# An antibody Fv against a bacterial EfeO-type cupredoxin-like protein

Our target was a bacterial EfeO-type cupredoxin-like domain-containing protein.

Target sequence: MRNRFLPLFAALAIVGNVHAATPEAALAIKNHQFEPSELRVPAGQRIKLVVHNQDNTAEEFESHKMNREKVIPGGAKATIYIGPLKPGRYEFFGEYNEATAKGVVIAE

Starting heavy (HC) and light (LC) chains, each numbered sequentially: VH: QVQLVQSGAEVKKPGSSVKVSCKASGYIFAYFRLSWVRQAPGQGLEYLGYIHPDDGSANYNDKFKGRVTITADKSTSTAYMELSSLRSEDTAVYYCARLSRSDTERFRVVWGQGTMVTVSS VL: DVVMTQSPLSLPVTLGQPASISCRSSQSLQNSDGTNFLYWFQQRPGQSPRRLIYKGSNRDSGVPDRFSGSGSGTDFTLKISRVEAEDVGVYYCMQKYGQLITFGQGTKLEIK

Predicted starting complex, target first:
Amino acid sequence: MRNRFLPLFAALAIVGNVHAATPEAALAIKNHQFEPSELRVPAGQRIKLVVHNQDNTAEEFESHKMNREKVIPGGAKATIYIGPLKPGRYEFFGEYNEATAKGVVIAE
Amino acid sequence: QVQLVQSGAEVKKPGSSVKVSCKASGYIFAYFRLSWVRQAPGQGLEYLGYIHPDDGSANYNDKFKGRVTITADKSTSTAYMELSSLRSEDTAVYYCARLSRSDTERFRVVWGQGTMVTVSS
Amino acid sequence: DVVMTQSPLSLPVTLGQPASISCRSSQSLQNSDGTNFLYWFQQRPGQSPRRLIYKGSNRDSGVPDRFSGSGSGTDFTLKISRVEAEDVGVYYCMQKYGQLITFGQGTKLEIK
Repeated sequence: MRNRFLPLFAALAIVGNVHAATPEAALAIKNHQFEPSELRVPAGQRIKLVVHNQDNTAEEFESHKMNREKVIPGGAKATIYIGPLKPGRYEFFGEYNEATAKGVVIAE
Repeated sequence: QVQLVQSGAEVKKPGSSVKVSCKASGYIFAYFRLSWVRQAPGQGLEYLGYIHPDDGSANYNDKFKGRVTITADKSTSTAYMELSSLRSEDTAVYYCARLSRSDTERFRVVWGQGTMVTVSS
Repeated sequence: DVVMTQSPLSLPVTLGQPASISCRSSQSLQNSDGTNFLYWFQQRPGQSPRRLIYKGSNRDSGVPDRFSGSGSGTDFTLKISRVEAEDVGVYYCMQKYGQLITFGQGTKLEIK
């Protein structure tokens, strides 16, 4: 006699064939300084760090704890892969302007 | 131990090309630029250029632009320097080197053993 | 290109006497915070070059204190306070201010 419809939307389990993009973090160089100077990233994952040198002179991203060095021409962007990092603090600096261009990656 | 091990000596004719390999071990190859330097017999050091192995970006001394190509293979931790249109004045020992500015162990300066390239008719 | 000019190119020295090597660059190697991107290397006969001095005046690890670097901007000096027999070789200054490295011509130090 009475028809009942029940809209039952079965929740489609999302199959894990979607590759999560490598986590990306942004960093700028301005006036011989890194912005931000403190950068938080997930521990245990490879990180795509994009560095935009907004100064007109070259800079070198350098970190002893991350075993990284990369020259970045004035005005250029560079991609620097870091990690996977264990939880902790990882200092970095600009080799050409070490007194002012400083920062830290915090893996957590 | 950080090491740079180069391919063996080569004898070449003028107008040909040479490709020298440099295999890195003991550090993360992709994380450091790698330089190429040559030294003609009895002469000084001459810089050819460098590569960043992480993205393959390279930069060359203008003297050698158009004749030098520097490449890297991250899967084998090996860099290559190719010099084309060889002349007798290209006879030299060719070095790969990691020329860090810092004095820490991780950034220590390291040289390959050198590869003699002789160009003669 | 940054041109690096050394003098002298040949330096005969009596054992135990001081030695001095000059290096001049075609442009300043000093950045805005006063750091000089000038380096000194030693190449002993039959060996690869060894870094002695980094950033103008800093001795590399394991380098004897008789070696010292000084100068700034365009004019730099390597001094050896007392030359020893093991100091025989060729000395190079090197700049790393720009993206490309250049070397001086070399100074051959010999014991006379």

Every structure and outcome here was predicted by computer from a modelled interface, and none was measured.

## CDR-H1, CDR-H2 and the light-chain loops

We began with HC Phe32Asn/LC Lys55Asn. The phenylalanine lay against target Asn67 and Glu69, and the lysine formed salt bridges with target Glu95 and Glu98. Predicted affinity fell below that of the starting design. The mutant could not be placed reliably, so we had no new contacts to read. Losing the ring, the positive charge or both could have been responsible.

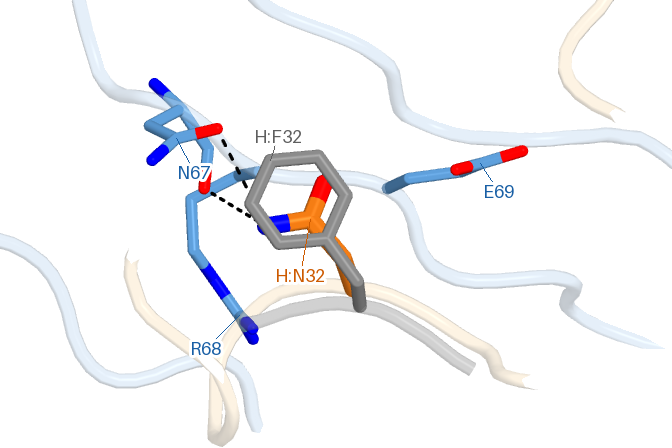
HC Phe32Asn, with the old side chain in gray, the new one in orange, and target Asn67, Arg68 and Glu69 in blue. Here and below, any dashes link polar atoms that lie close in one sampled model; some don't hold up in repeat predictions, and the text doesn't count them.

Next came HC Tyr31Leu/LC Lys96Ile. The tyrosine rested on target Asn67 and Arg68 and hydrogen-bonded to the target's Gly83 backbone, while the lysine only grazed target Tyr96. Given this pair, the binder was expected to bind worse than the start. Its placement was again uncertain, though leucine's lack of a ring and hydroxyl offered one possible explanation.

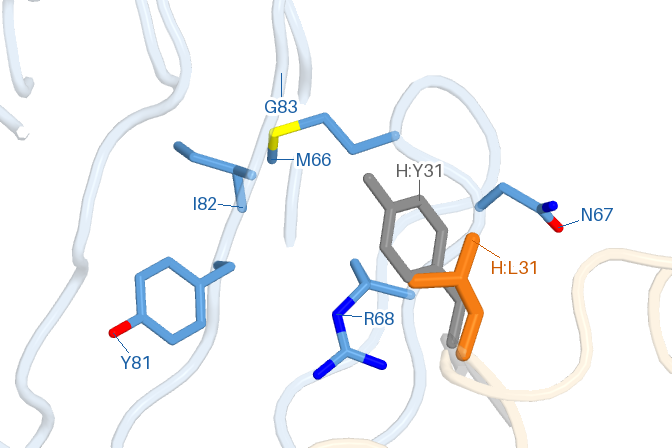
HC Tyr31Leu near target Asn67, Arg68 and Gly83.

In HC His52Asp/LC Tyr97Leu, the outgoing histidine touched target Lys70 and Val71, bonding to the valine's backbone, and the tyrosine's backbone bonded to target Tyr96. This yielded a binder predicted to grip more firmly, and it became the best design so far. HC Asp52 formed a salt bridge with target Lys70, while LC Leu97 scarcely met target Tyr96. The charge pairing was a plausible cause, but neither substitution was tested alone.

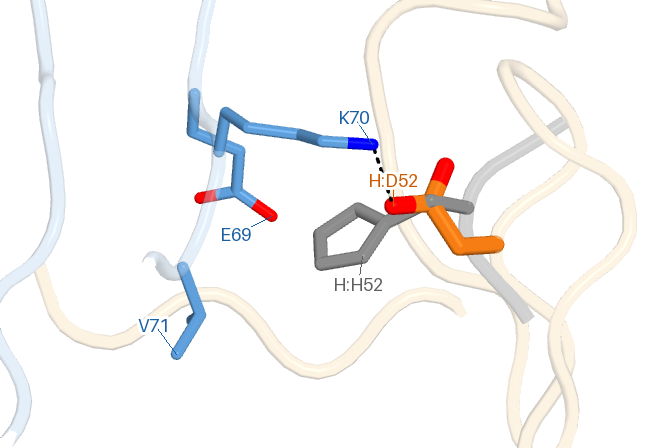
HC His52Asp beside target Glu69, Lys70 and Val71.

On that background, LC Gln99Ile replaced a CDR-L3 glutamine that brushed target Val71 and Pro73. With it introduced, the modelled complex was about as tight as before, so glutamine stayed. Isoleucine made only glancing contact with target Ala58, Val71 and Tyr96, perhaps burying too little surface to matter.

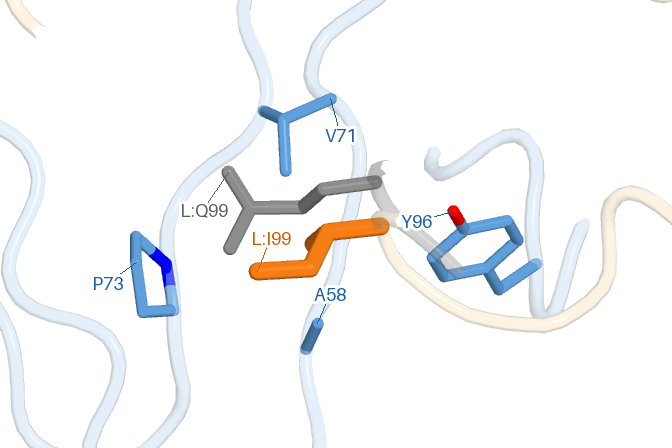
LC Gln99Ile among target Ala58, Val71, Pro73 and Tyr96.

## The acidic surface around target Glu60

HC Arg101Val changed a CDR-H3 arginine that paired with target Glu60, leaned on target Glu95 and Tyr96, and hydrogen-bonded to the latter. Predicted affinity stayed about the same, and the substitution was not kept. Valine retained only the contact with target Glu95, suggesting that the arginine's many interactions brought little net benefit.

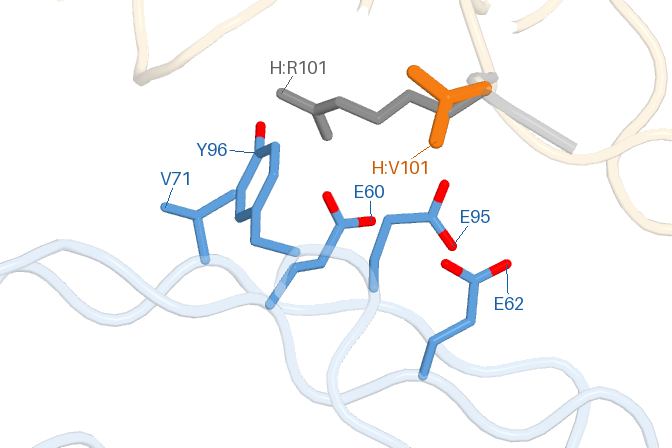
HC Arg101Val near target Glu60, Glu95 and Tyr96.

Over in CDR-H1, HC Arg33Lys replaced an arginine that formed salt bridges with target Glu60 and Glu69 and touched target Val71. With lysine, the binder was expected to bind much as before, and arginine remained. Lysine preserved those interactions, so either positive side chain appeared to serve.

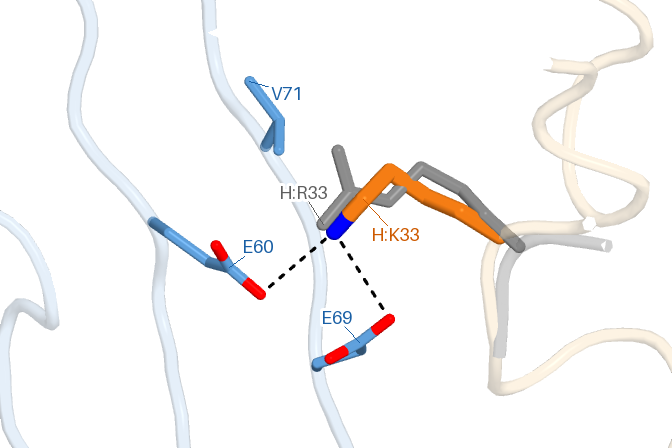
HC Arg33Lys with target Glu60, Glu69 and Val71.

HC Arg33His exchanged that same salt-bridging arginine for histidine. The resulting binder was predicted to grip far less firmly than the best design so far. Histidine still touched target Val71, but the salt bridges were gone. Set beside lysine, this short, mostly neutral side chain suggested that the position needed positive charge with enough reach.

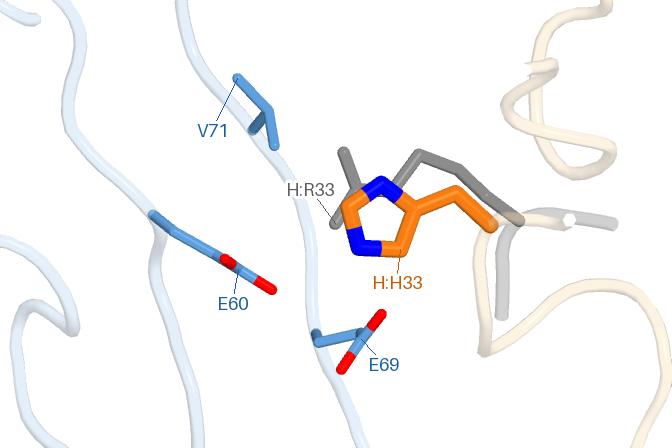
HC Arg33His with target Glu60, Glu69 and Val71.

## From CDR-H2 to CDR-H3

HC Asp54Glu lengthened an acid already paired with target Arg68 and Lys70. When it was introduced, the computed complex was tighter, and we carried it forward. Glutamate kept those salt bridges and added a hydrogen bond to the backbone of target Tyr81, while HC Asp52 settled against target Lys70. The extra reach probably outweighed the backbone hydrogen bonds lost at HC Tyr31.

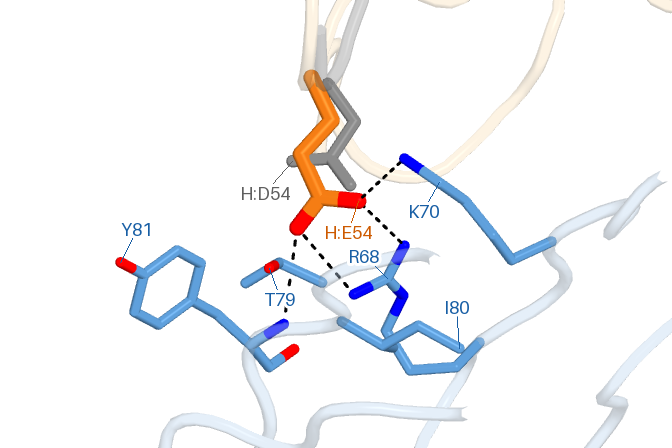
HC Asp54Glu beside target Arg68, Lys70 and Tyr81.

HC Arg101Ser/LC Leu97Tyr revisited the arginine contacting target Glu60, Glu95 and Tyr96, and restored tyrosine where the leucine's backbone now bonded to target Tyr96. Predicted affinity went up, making this the best design so far. HC Ser101 hydrogen-bonded to target Glu95, and LC Tyr97 lay against target Tyr96, although some hydrogen bonds elsewhere disappeared. The small polar group, the aromatic contact or both may have helped.

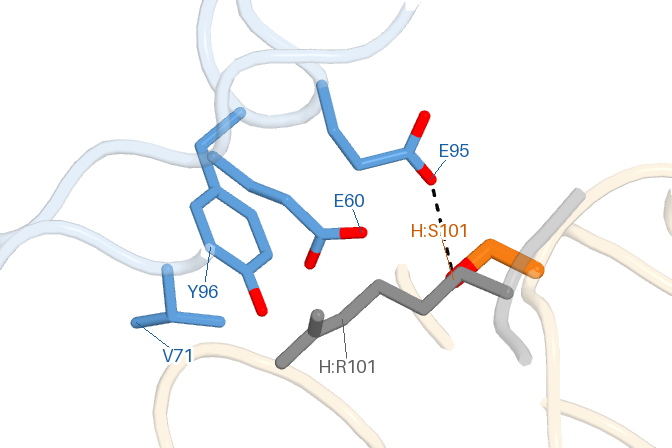
HC Arg101Ser near target Glu60, Glu95 and Tyr96.

HC Phe107Asn replaced a CDR-H3 ring nestled among target Glu62, Ser63, His64, Asn67, Arg68 and Glu69. Given asparagine, the binder was predicted to bind worse, so phenylalanine stayed. The new side chain offered just a hydrogen bond to target His64, apparently a poor exchange for broad packing, even on such a polar surface.

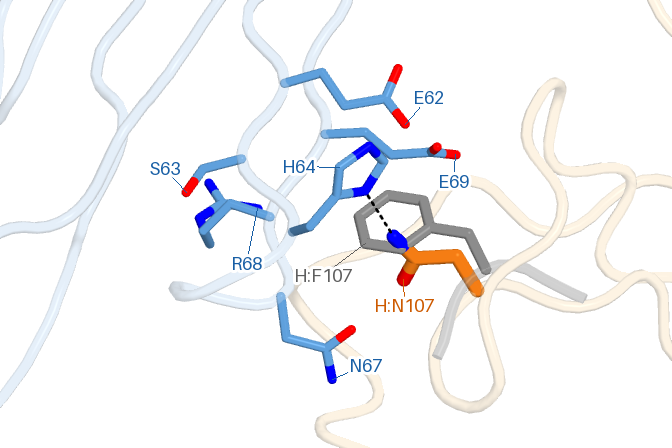
HC Phe107Asn among target Glu62 to His64 and Asn67 to Glu69.

## Along target Asn67 to Lys70

HC Phe32Ala/HC Ser100His altered the ring lying on target Asn67 and Glu69, along with a serine that skimmed target Glu69. This yielded a far weaker predicted grip, and neither substitution was kept. HC Ala32 touched only target Glu69, which HC His100 also contacted and hydrogen-bonded to. Lost aromatic packing or a poorly accommodated histidine may have outweighed that new bond.

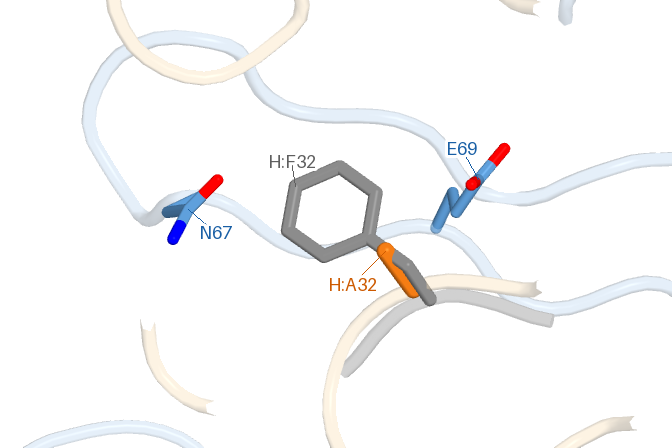
HC Phe32Ala beside target Asn67 and Glu69.

HC Asp55Tyr/HC Phe107Asn changed an acid paired with target Lys70, together with the ring spanning target Glu62 to His64 and Asn67 to Glu69. With both introduced, the predicted complex was far weaker than that of the best design so far. No dependable binding geometry emerged. Since HC Phe107Asn alone had cost less, replacing the acid with a bulky neutral residue probably added to the damage.

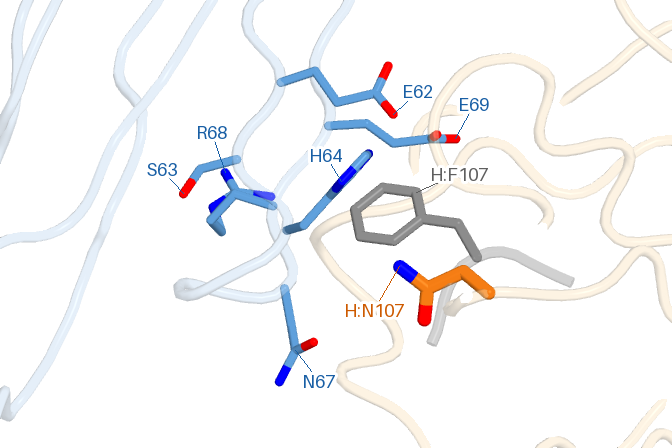
HC Phe107Asn laid onto the earlier design's pose, with target Glu62 to His64 and Asn67 to Glu69.

In HC Tyr31Asn/LC Tyr39Phe, the HC tyrosine had rested on target Asn67 and Arg68, and the LC tyrosine had lightly touched target Glu95. Predicted affinity went down, and the pair was set aside. HC Asn31 kept the backbone bonds to target Arg68 and Glu69, but traded packing on target Asn67 for a hydrogen bond. LC Phe39 made no lasting contact, HC Glu54 lost its bridge to target Lys70, and LC Asp33 sat near the like-charged target Glu98. Any of these shifts could have contributed.

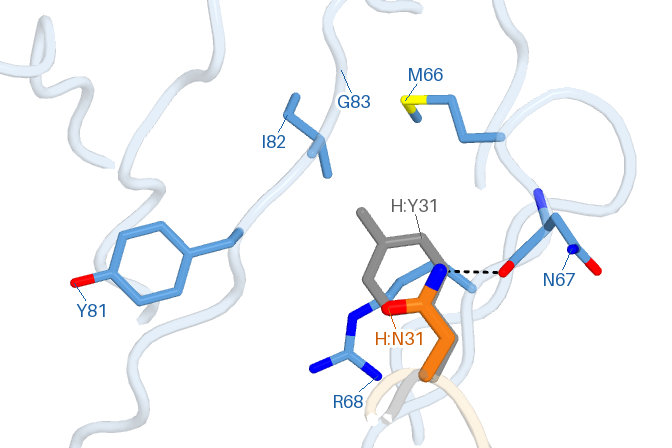
HC Tyr31Asn near target Asn67, Arg68 and Gly83.

HC Phe32His/LC Lys96Ile returned to the ring on target Asn67 and Glu69 and the lysine at the edge of target Tyr96. The resulting binder was computed to hold less firmly and was not kept. Histidine hardly reached target Glu69, isoleucine remained peripheral, and HC Arg33 lost its bridge to target Glu60. Reduced packing fitted all the mutants at HC position 32, though each carried a second substitution.

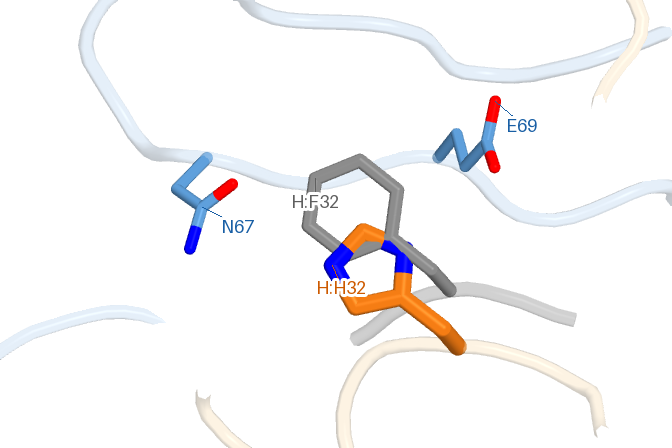
HC Phe32His beside target Asn67 and Glu69.

## CDR-L3 near target Val71

LC Gln99Ile then came up again, with the glutamine now resting against target Val71. When it was introduced here, the modelled complex was tighter, and we kept it. Isoleucine sat against target Ala58 and Pro73, a nonpolar surface that plausibly suited it. Elsewhere, HC Tyr50 met target Val71, HC Phe32 reached target Arg68, and HC Arg33 bonded to target Tyr96. The same substitution had been neutral earlier, so its value apparently depended on the intervening changes.

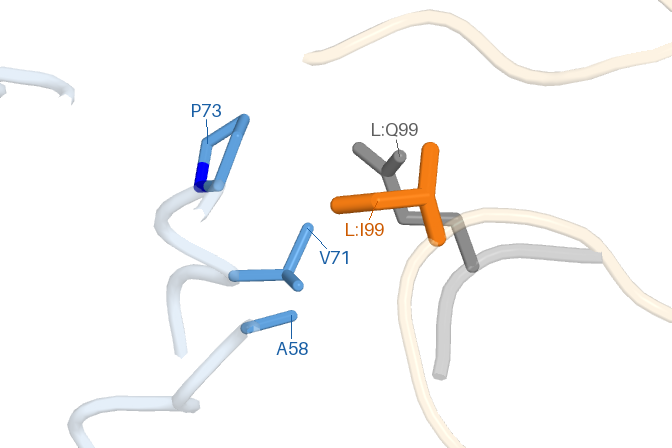
LC Gln99Ile with target Ala58, Val71 and Pro73.

## The interface as a whole

The best design overall carried HC His52Asp/HC Asp54Glu/HC Arg101Ser/LC Gln99Ile, with tyrosine back at LC position 97. It was predicted to bind far better than the start, through a confidently modelled interface.

Final sequence: VH: QVQLVQSGAEVKKPGSSVKVSCKASGYIFAYFRLSWVRQAPGQGLEYLGYIDPEDGSANYNDKFKGRVTITADKSTSTAYMELSSLRSEDTAVYYCARLSSSDTERFRVVWGQGTMVTVSS VL: DVVMTQSPLSLPVTLGQPASISCRSSQSLQNSDGTNFLYWFQQRPGQSPRRLIYKGSNRDSGVPDRFSGSGSGTDFTLKISRVEAEDVGVYYCMQKYGILITFGQGTKLEIK

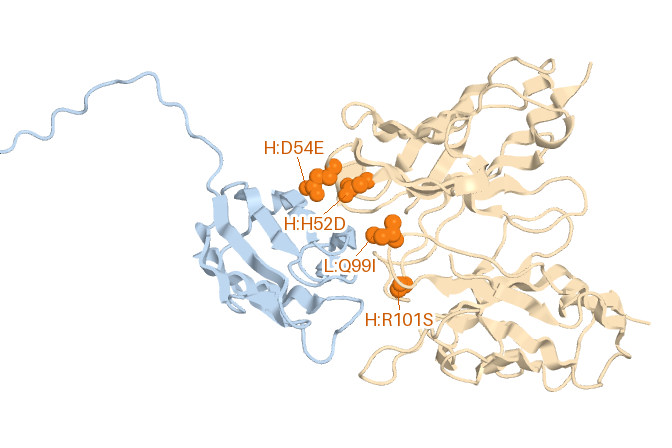
The final complex, with the target in pale blue, the binder in pale orange, and side chains that differ from the start as orange spheres.

So what did this target want? The predictions favored matching its charges locally. Acids at HC positions 52, 54 and 55 gathered around target Lys70, with the longer glutamate preferred at 54. HC position 33, facing target Glu60, called for arginine or lysine.

They also favored a broad aromatic contact from HC Phe107 and, on the less direct evidence of paired substitutions, rings at HC positions 31 and 32. HC position 101 could be small, with serine doing well alongside LC Tyr97 near target Glu95 and Tyr96. Nonpolar isoleucine suited LC position 99 once the other changes were present.

The changes to avoid, by these predictions, were removing the positive charge at HC position 33, trading those rings for smaller side chains, and probably giving up HC Asp55. A new hydrogen bond did not rescue any mutant that lost one of those rings.